# Mutating a minibinder against a CHAP domain

A phenylalanine projects from a loop of the target, a CHAP domain-containing protein from Enterobacterales, beside a surface of tyrosines, prolines and alanines. A 92-residue minibinder was modelled against this site. All structures and outcomes here were computed, not measured, and real binding may differ.

Target sequence: MAWDKHKAVEYARIHAGNSSQKRCAHFVSEAIRHGGAHIHNTPHAKDMASNLYAAGFRPVFGEPREGDIAVIQPIAGHPSGHTSIYDGHGTWYSDFKQYSMYPGAAWRNARPAYQLYRQD

Starting binder: DKNISQKDIDASVDKKLKKFLKKKMGKSAKQYLANVLIDKKGNILEVAAANGEGKQQPDSPELRKLLKKAVKKAGLSKTEKKTLVIFLIKNQ

Predicted complex (target, then binder):
């Protein structure tokens, strides 16, 4: 099932807010659906991997590319984990705009495990 | 079979798997993820592991063997369809 990663990234960019709303899984799932992939909702980012696989995404390694979905495991104070979509140019979108995959200092200090998912 | 939780899946990880990942991806990492693609019968189709420091352990026979034990212990011998399962492996 083909999808339009450019449309998904554009949707994510337009709808991302200025700061966390604790709704990253919802926002990323909506962006994925606007790109044409059928993904089921889940309330917590840490649980998205099976839904991503069912929607046609596969785990990938190496450098991130446009449309990649990061799923990051929980840290203290953030029990749901985090998820975002990559624009290909250094910006990640969740419920807010991020200038790195780890969305803030607490995440960068803790360096929890993560996995990128891709569908071409 | 019913109500298999992520906690139950993560609890299926044994010391041998932890040692393998620590050896391959560094003992300083706080945790590892293993992505395991299984078929309806719990057979492993693909595996890979990663940590939060950019290190990766690609699919290999040894990783499959260690994760096959974990898949069985987690009760994932029957699913409706191909399923990607995530094992969270805490280093401490």
């Amino acid at each position: 099932m083909a999808w339009d990663k450019h449309k998904a990234v554009e949707y994510a960019r337009i709808h991302a807010g200025n700061s966390s709303q604790k709704r990253c899984a919802h926002f990323v799932s909506e962006a994925i659906r606007h790109g044409g992939a059928h993904i089921h909702n889940t309330p917590h980012a840490k649980d998205m991997a099976s839904n991503l696989y069912a929607a046609g995404f596969r785990p990938v390694f190496g450098e991130p590319r446009e449309g990649d979905i990061a799923v990051i495991q929980p840290i203290a104070g953030h029990p749901s984990g985090h998820t975002s979509i990559y624009d290909g140019h250094g910006t990640w979108y969740s419920d807010f705009k991020q200038y790195s995959m780890y969305p803030g200092a607490a995440w960068r200090n803790a360096r929890p495990a993560y996995q990128l998912y891709r569908q071409d | 079979d019913k109500n298999i939780s992520q906690k139950d899946i993560d609890a299926s990880v044994d010391k041998k798997l932890k040692k393998f990942l620590k050896k391959k991806m560094g003992k300083s990492a706080k945790q590892y993820l293993a992505n395991v693609l299984i078929d309806k019968k719990g057979n492993i189709l693909e595996v890979a592991a990663a940590n939060g420091e950019g290190k990766q352990q690609p699919d290999s026979p040894e990783l499959r063997k260690l994760l096959k034990k974990a898949v069985k212990k987690a009760g994932l011998s029957k699913t409706e369809k191909k399923t990607l399962v995530i094992f969270l492996i805490k280093n401490q």

Mutations always refer to the binder, and each design was made from the best design so far.

## 1. L33F + L37I

The L33F + L37I variant was predicted to lose affinity and was dropped. Both leucines sat on the binder's second strand, L33 against target Q73, A113 and Y114, and L37 against target Y53. The variant could not be placed reliably. Either the larger ring or the β-branched isoleucine may have fitted poorly.

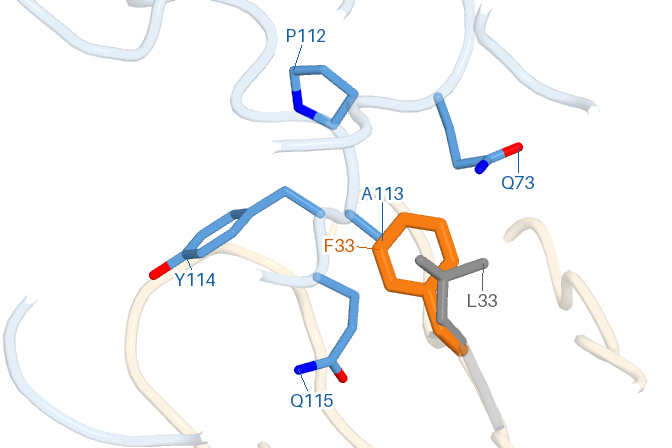
L33F laid onto the earlier pose near target Q73, A113 and Y114, with the old side chain gray, the new one orange and target residues blue. Throughout, dashed lines are the polar contacts of just the one model drawn; the description keeps to bonds found in a majority of the models.

## 2. A49S + Q56N

With A49S + Q56N applied, predicted binding was maintained, and neither mutation was kept. On the third strand, serine grazed target F61 as alanine had. On the fourth, the shorter amide still rested against that ring, suggesting some tolerance for length there.

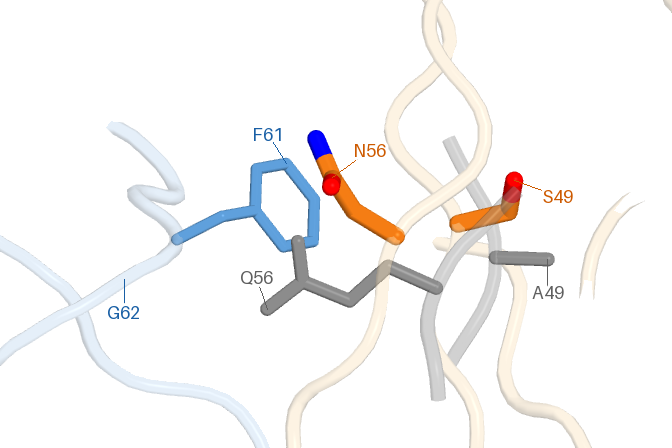
Q56N and A49S beside target F61 and G62.

## 3. K30I + L84T

With K30I + L84T in place, the binder underperformed the starting design in the model, which found no dependable arrangement. Loop residue K30 had only brushed target A110, whereas L84, on the fifth strand, had covered target A49 and Y53. Threonine plausibly offered that patch too little hydrocarbon, though it was not tested alone.

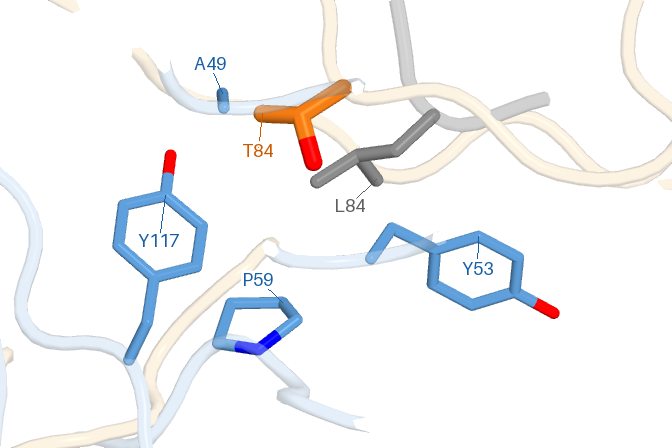
L84T laid onto the earlier pose near target A49 and Y53.

## 4. Q31I + A50Q + Q56H

Applied to the starting design, Q31I + A50Q + Q56H was predicted to disfavor binding and left the pose uncertain. Binder Q31 had hydrogen-bonded to the backbone of target A113, which an isoleucine side chain cannot do. Glutamine at 50 added bulk near target F61 and Y114, and histidine replaced the amide lying on F61. Any of these could have contributed.

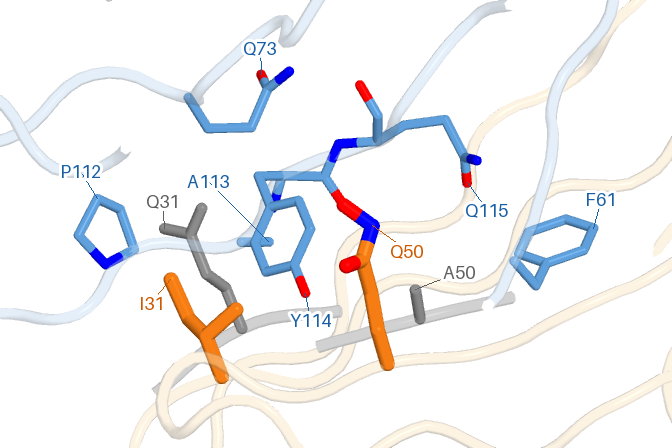
Q31I and A50Q near target F61, A113 and Y114.

## 5. N51D + G52W + L88Y

The binder bearing N51D + G52W + L88Y was expected to stick less well, and its placement was unresolved. Binder N51 had skimmed target A113 and Y114, the G52 backbone had bonded to target Y102, and L88 had leaned on target Q73. Two large aromatics and a new charge may have been too much to accommodate.

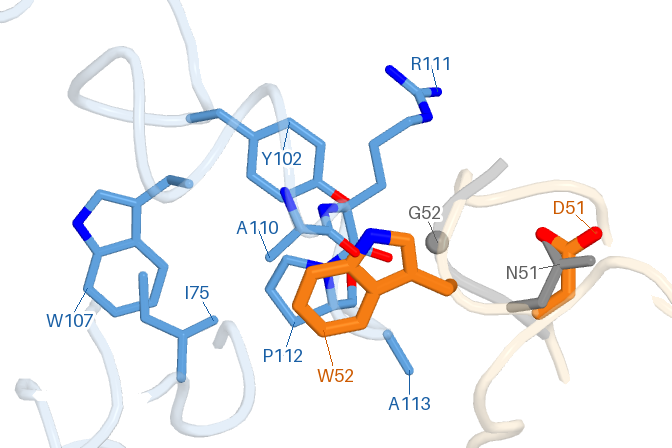
G52W and N51D laid onto the earlier pose near target Y102, R111 and A113.

## 6. Q57L

The Q57L variant was computed to be about as good a binder as the starting design and was not kept. Neither side chain at this fourth-strand position touched the target consistently, which probably explained the indifference to polarity.

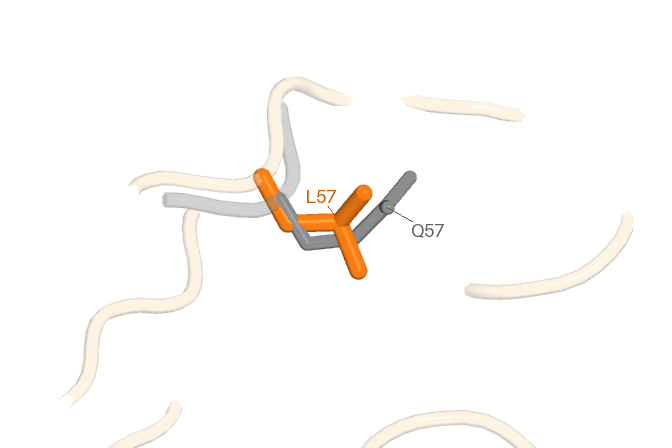
Q57L, with no target residue close enough to draw.

## 7. N35M

The N35M variant was predicted to keep its affinity, so the starting design stayed. On the second strand, asparagine had touched target P59 and Q115 and hydrogen-bonded to Q115 and Y117. Methionine retained only packing against Q115, so those bonds appeared dispensable in this setting.

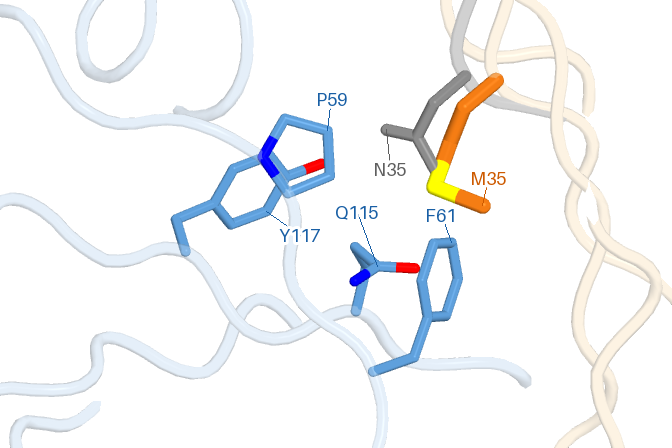
N35M among target P59, Q115 and Y117.

## 8. G52Q + Q56E

With G52Q + Q56E applied, predicted binding was greatly enhanced, giving a new best design so far. Binder Q52 gave up glycine's backbone bond to target Y102 for light contacts there and along R111 to Y114, while E56 stayed on target F61. Elsewhere, binder A48 met target P59, A50 met F61, and the E53 backbone bonded to Y114. The gain may have come from this closer seating of the third strand and adjoining loop.

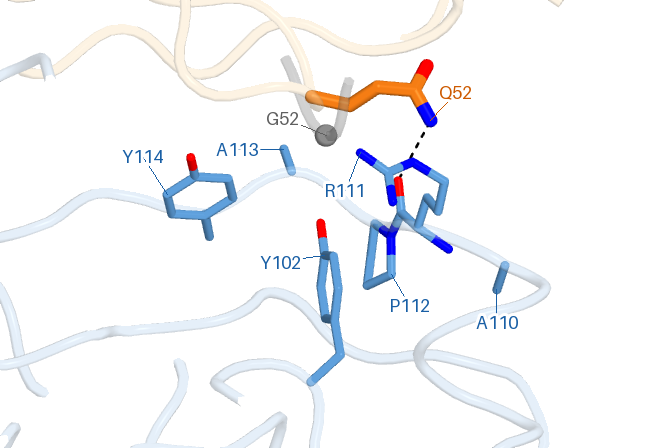
G52Q near target Y102, R111 and Y114.

## 9. D8Q + G26K + E53D

With D8Q + G26K + E53D in place, the binder outperformed the best design so far in the model, and all three were carried forward. Positions 8 and 26 had no lasting target contact before or after. At loop position 53, a backbone bond to target Y114 gave way to a salt bridge with target R111. The shorter acid may have suited that arginine, but its contribution was not isolated.

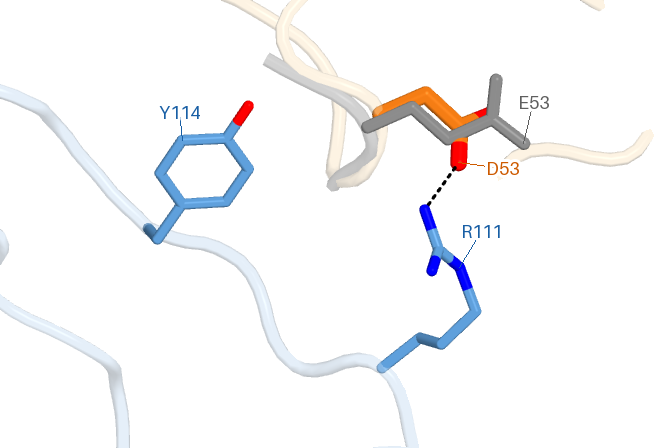
E53D beside target R111 and Y114.

## 10. L37F + Q52G

Applied to the best design so far, L37F + Q52G was predicted to disfavor binding strongly, and no trustworthy pose emerged. Glycine removed the hydrogen bond that Q52 by then made to the backbone of target R111. Phenylalanine put a rigid ring where leucine had fitted against target Y53. The two effects could not be separated here.

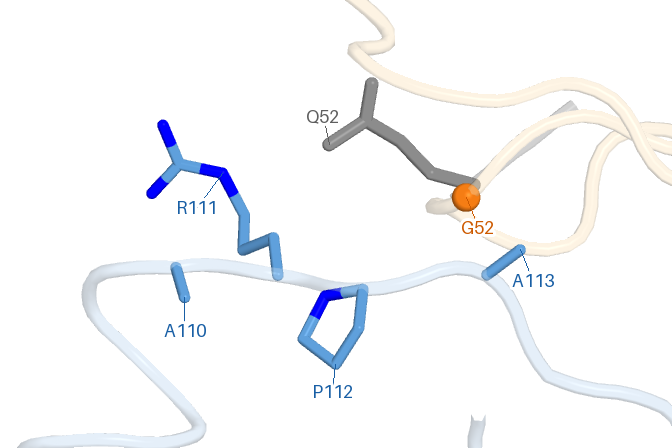
Q52G beside target R111 and P112.

## 11. Q31A + L33F + L37T

The binder bearing Q31A + L33F + L37T was expected to stick far less well and could not be positioned with confidence. Three second-strand contacts were altered together. Alanine lacked the amide that bonded to the target A113 backbone, phenylalanine added bulk by target Q73, Y114 and Q115, and threonine offered less nonpolar surface to target Y53.

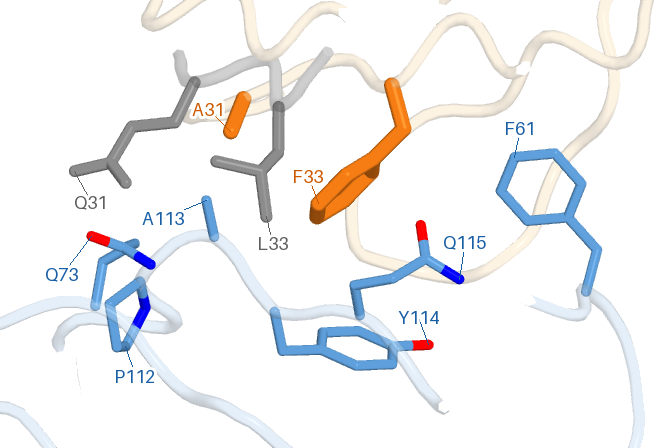
L33F and Q31A near target Q73, A113 and Y114.

## 12. V13S + Q52G

The V13S + Q52G variant was computed to be a better binder and became the best design so far. Loop position 13 made no sustained target contact, and G52 lost the bond to target R111. However, the pose shifted, bringing binder I4 onto target S50, Y53 and A54, which may have compensated. Since glycine was acceptable here, L37F became the likelier cause of the loss in design 10.

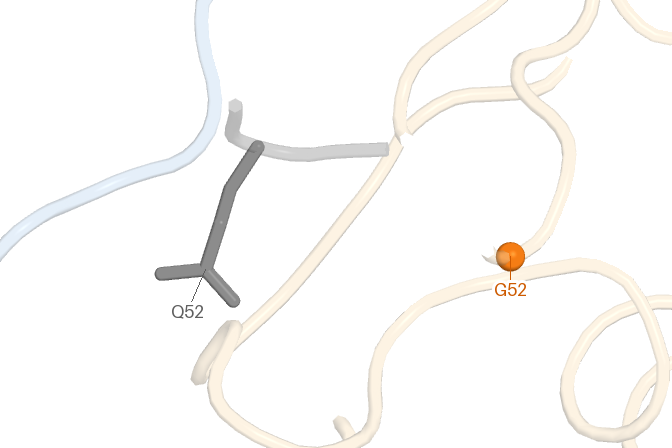
Q52G with the old binder laid onto the new pose, and no target residue close enough to draw.

## 13. E46F + E56Q

The E46F + E56Q variant was predicted to lose much of its affinity and was discarded. On the third strand, E46 had formed a salt bridge with target R58, whereas phenylalanine lay against target P59. Binder Q56 remained on target F61 and added a bond to the G62 backbone, making the lost charge pair the more plausible cause.

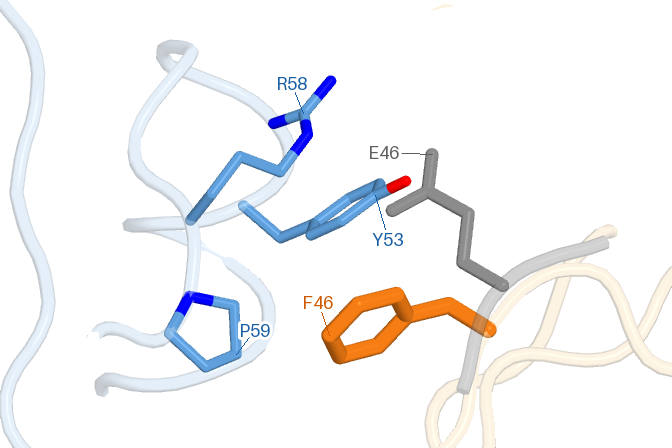
E46F near target R58 and P59.

## 14. D1S + S5V

With D1S + S5V applied, predicted binding was sharply reduced. Binder D1 and S5 had only grazed target A54 and S50, and their replacements made no persistent contact. Neighboring Q6, though, lost its packing on target D47 and its bonds to the K46 and S50 backbones. The mutations may have unsettled the binder's N-terminal segment.

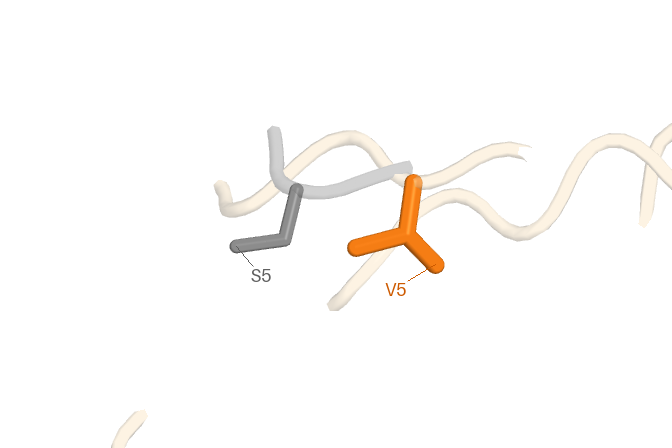
S5V with the old binder laid onto the new pose, and no target residue close enough to draw.

## 15. Q6V + A48L

With Q6V + A48L in place, the binder fell far below the best design so far in the model, without a credible pose. On the first strand, Q6 had bonded to the target K46 backbone and to both the backbone and side chain of S50. Valine has no polar group for this. Leucine may also have crowded target P59 and F61, where alanine had fitted.

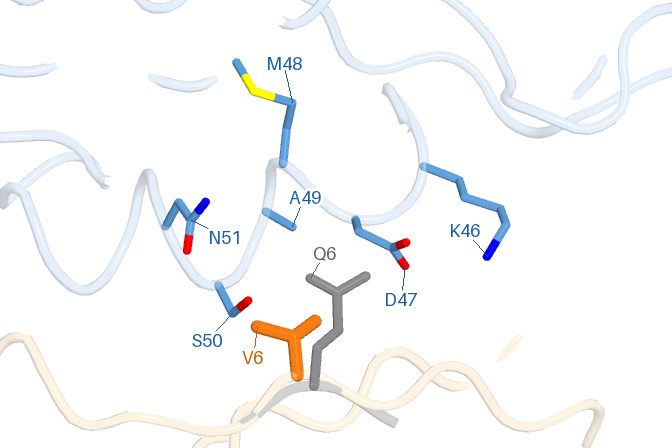
Q6V laid onto the earlier pose near target K46, D47 and S50.

## 16. Q6N + E56M

Applied to the best design so far, Q6N + E56M was predicted to disfavor binding heavily. Methionine preserved the contact with target F61, but N6 merely touched target S50, with none of glutamine's hydrogen bonds. An amide one carbon shorter probably could not reach, although E56M may have shared in the loss.

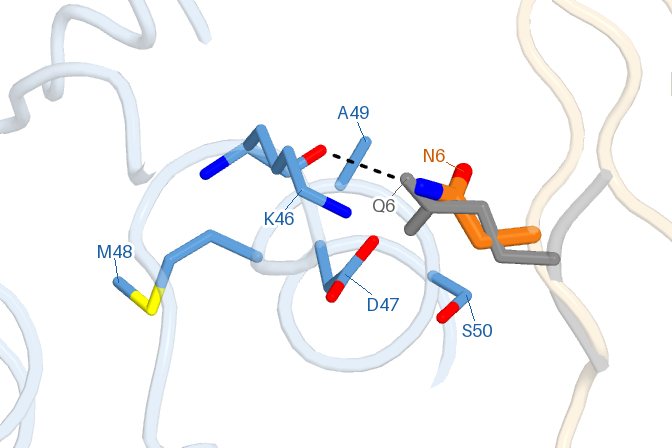
Q6N beside target K46, D47 and S50.

## 17. E56Q

The binder bearing E56Q alone was expected to stick better and became the best design so far. Glutamine kept the packing on target F61 and added hydrogen bonds to the V60, F61 and G62 backbones. Unlike a carboxylate, its amide can donate to carbonyl oxygens, which likely helped in this pose. The result also pointed to E46F as the liability in design 13.

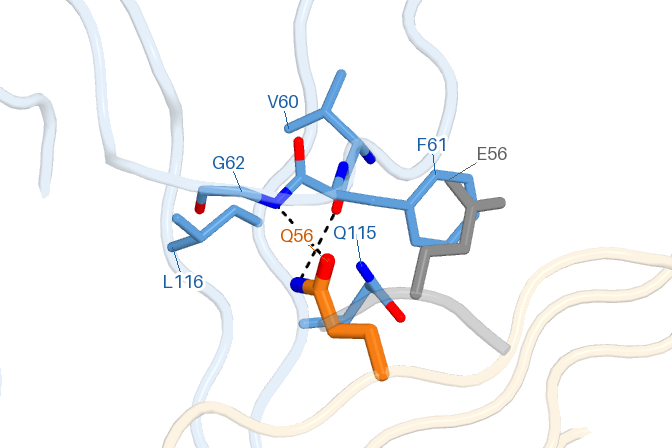
E56Q near target V60, F61 and G62, with the old binder laid onto the new pose.

## 18. E46R + L88H

The E46R + L88H variant was computed to be a much worse binder. Histidine still lay against target Q73, as leucine had. Arginine, however, replaced the salt bridge to target R58 with two adjacent positive charges, and binder N51 lost its backbone pairing with target Y114. Repulsion was the likely explanation, consistent with design 13.

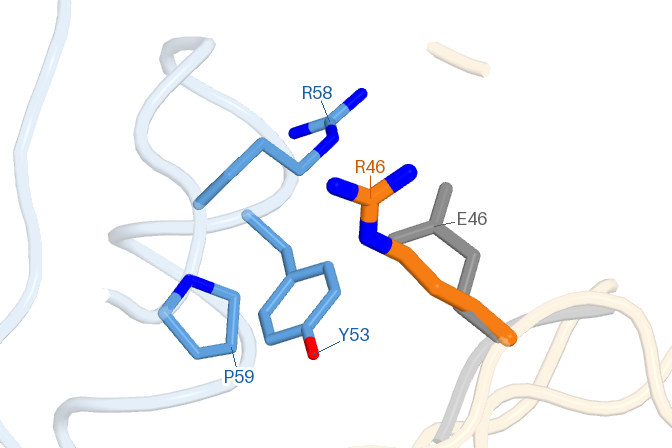
E46R near target R58 and P59.

## 19. Q6H

The Q6H variant was predicted to suffer a large loss of affinity. Histidine still touched target D47 and S50 and hydrogen-bonded to S50, but missed the K46 and S50 backbones. This single mutation suggested that glutamine's reach and flexibility mattered more than polarity alone.

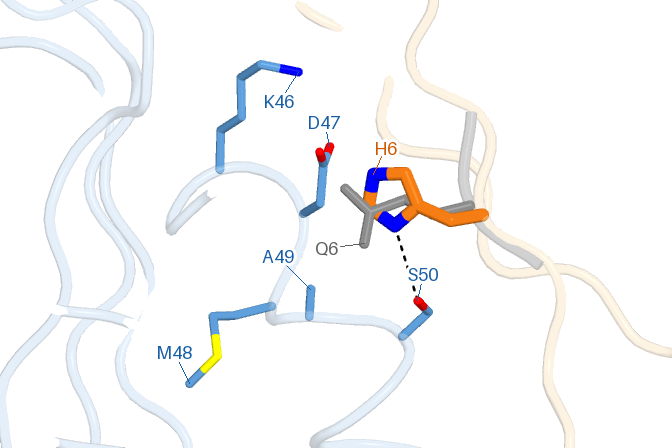
Q6H beside target K46, D47 and S50.

## What the predictions favor

Design 17 was the best overall, with a confidently modelled interface and far stronger predicted binding than the start. Positions 52 and 56 had reverted, leaving D8Q + V13S + G26K + E53D as the net change.

Final binder: DKNISQKQIDASSDKKLKKFLKKKMKKSAKQYLANVLIDKKGNILEVAAANGDGKQQPDSPELRKLLKKAVKKAGLSKTEKKTLVIFLIKNQ

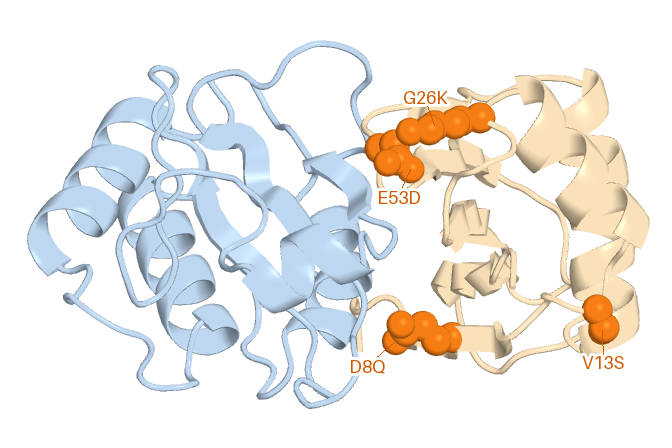
The final complex, with the target pale blue, the binder pale orange and side chains that differ from the start as orange spheres.

The predictions favored binder glutamines that reached the target's backbone: Q6 at K46 and S50, Q56 at V60 to G62 and, less directly tested, Q31 at A113. They also favored acids opposite the target's arginines, E46 at R58 and possibly D53 at R111.

The nonpolar contacts came from modest aliphatic side chains: binder I4, L37 and L84 around target Y53, L33 on A113 and Y114, and A48 on P59 and F61. Binder positions 35, 49 and 57 tolerated the substitutions tried early on.

The changes to avoid were replacing Q6, removing the negative charge at 46 and disturbing the N-terminus. Aromatics at 33 or 37 and a larger residue at 48 also looked unfavorable, although these were only tried alongside other mutations.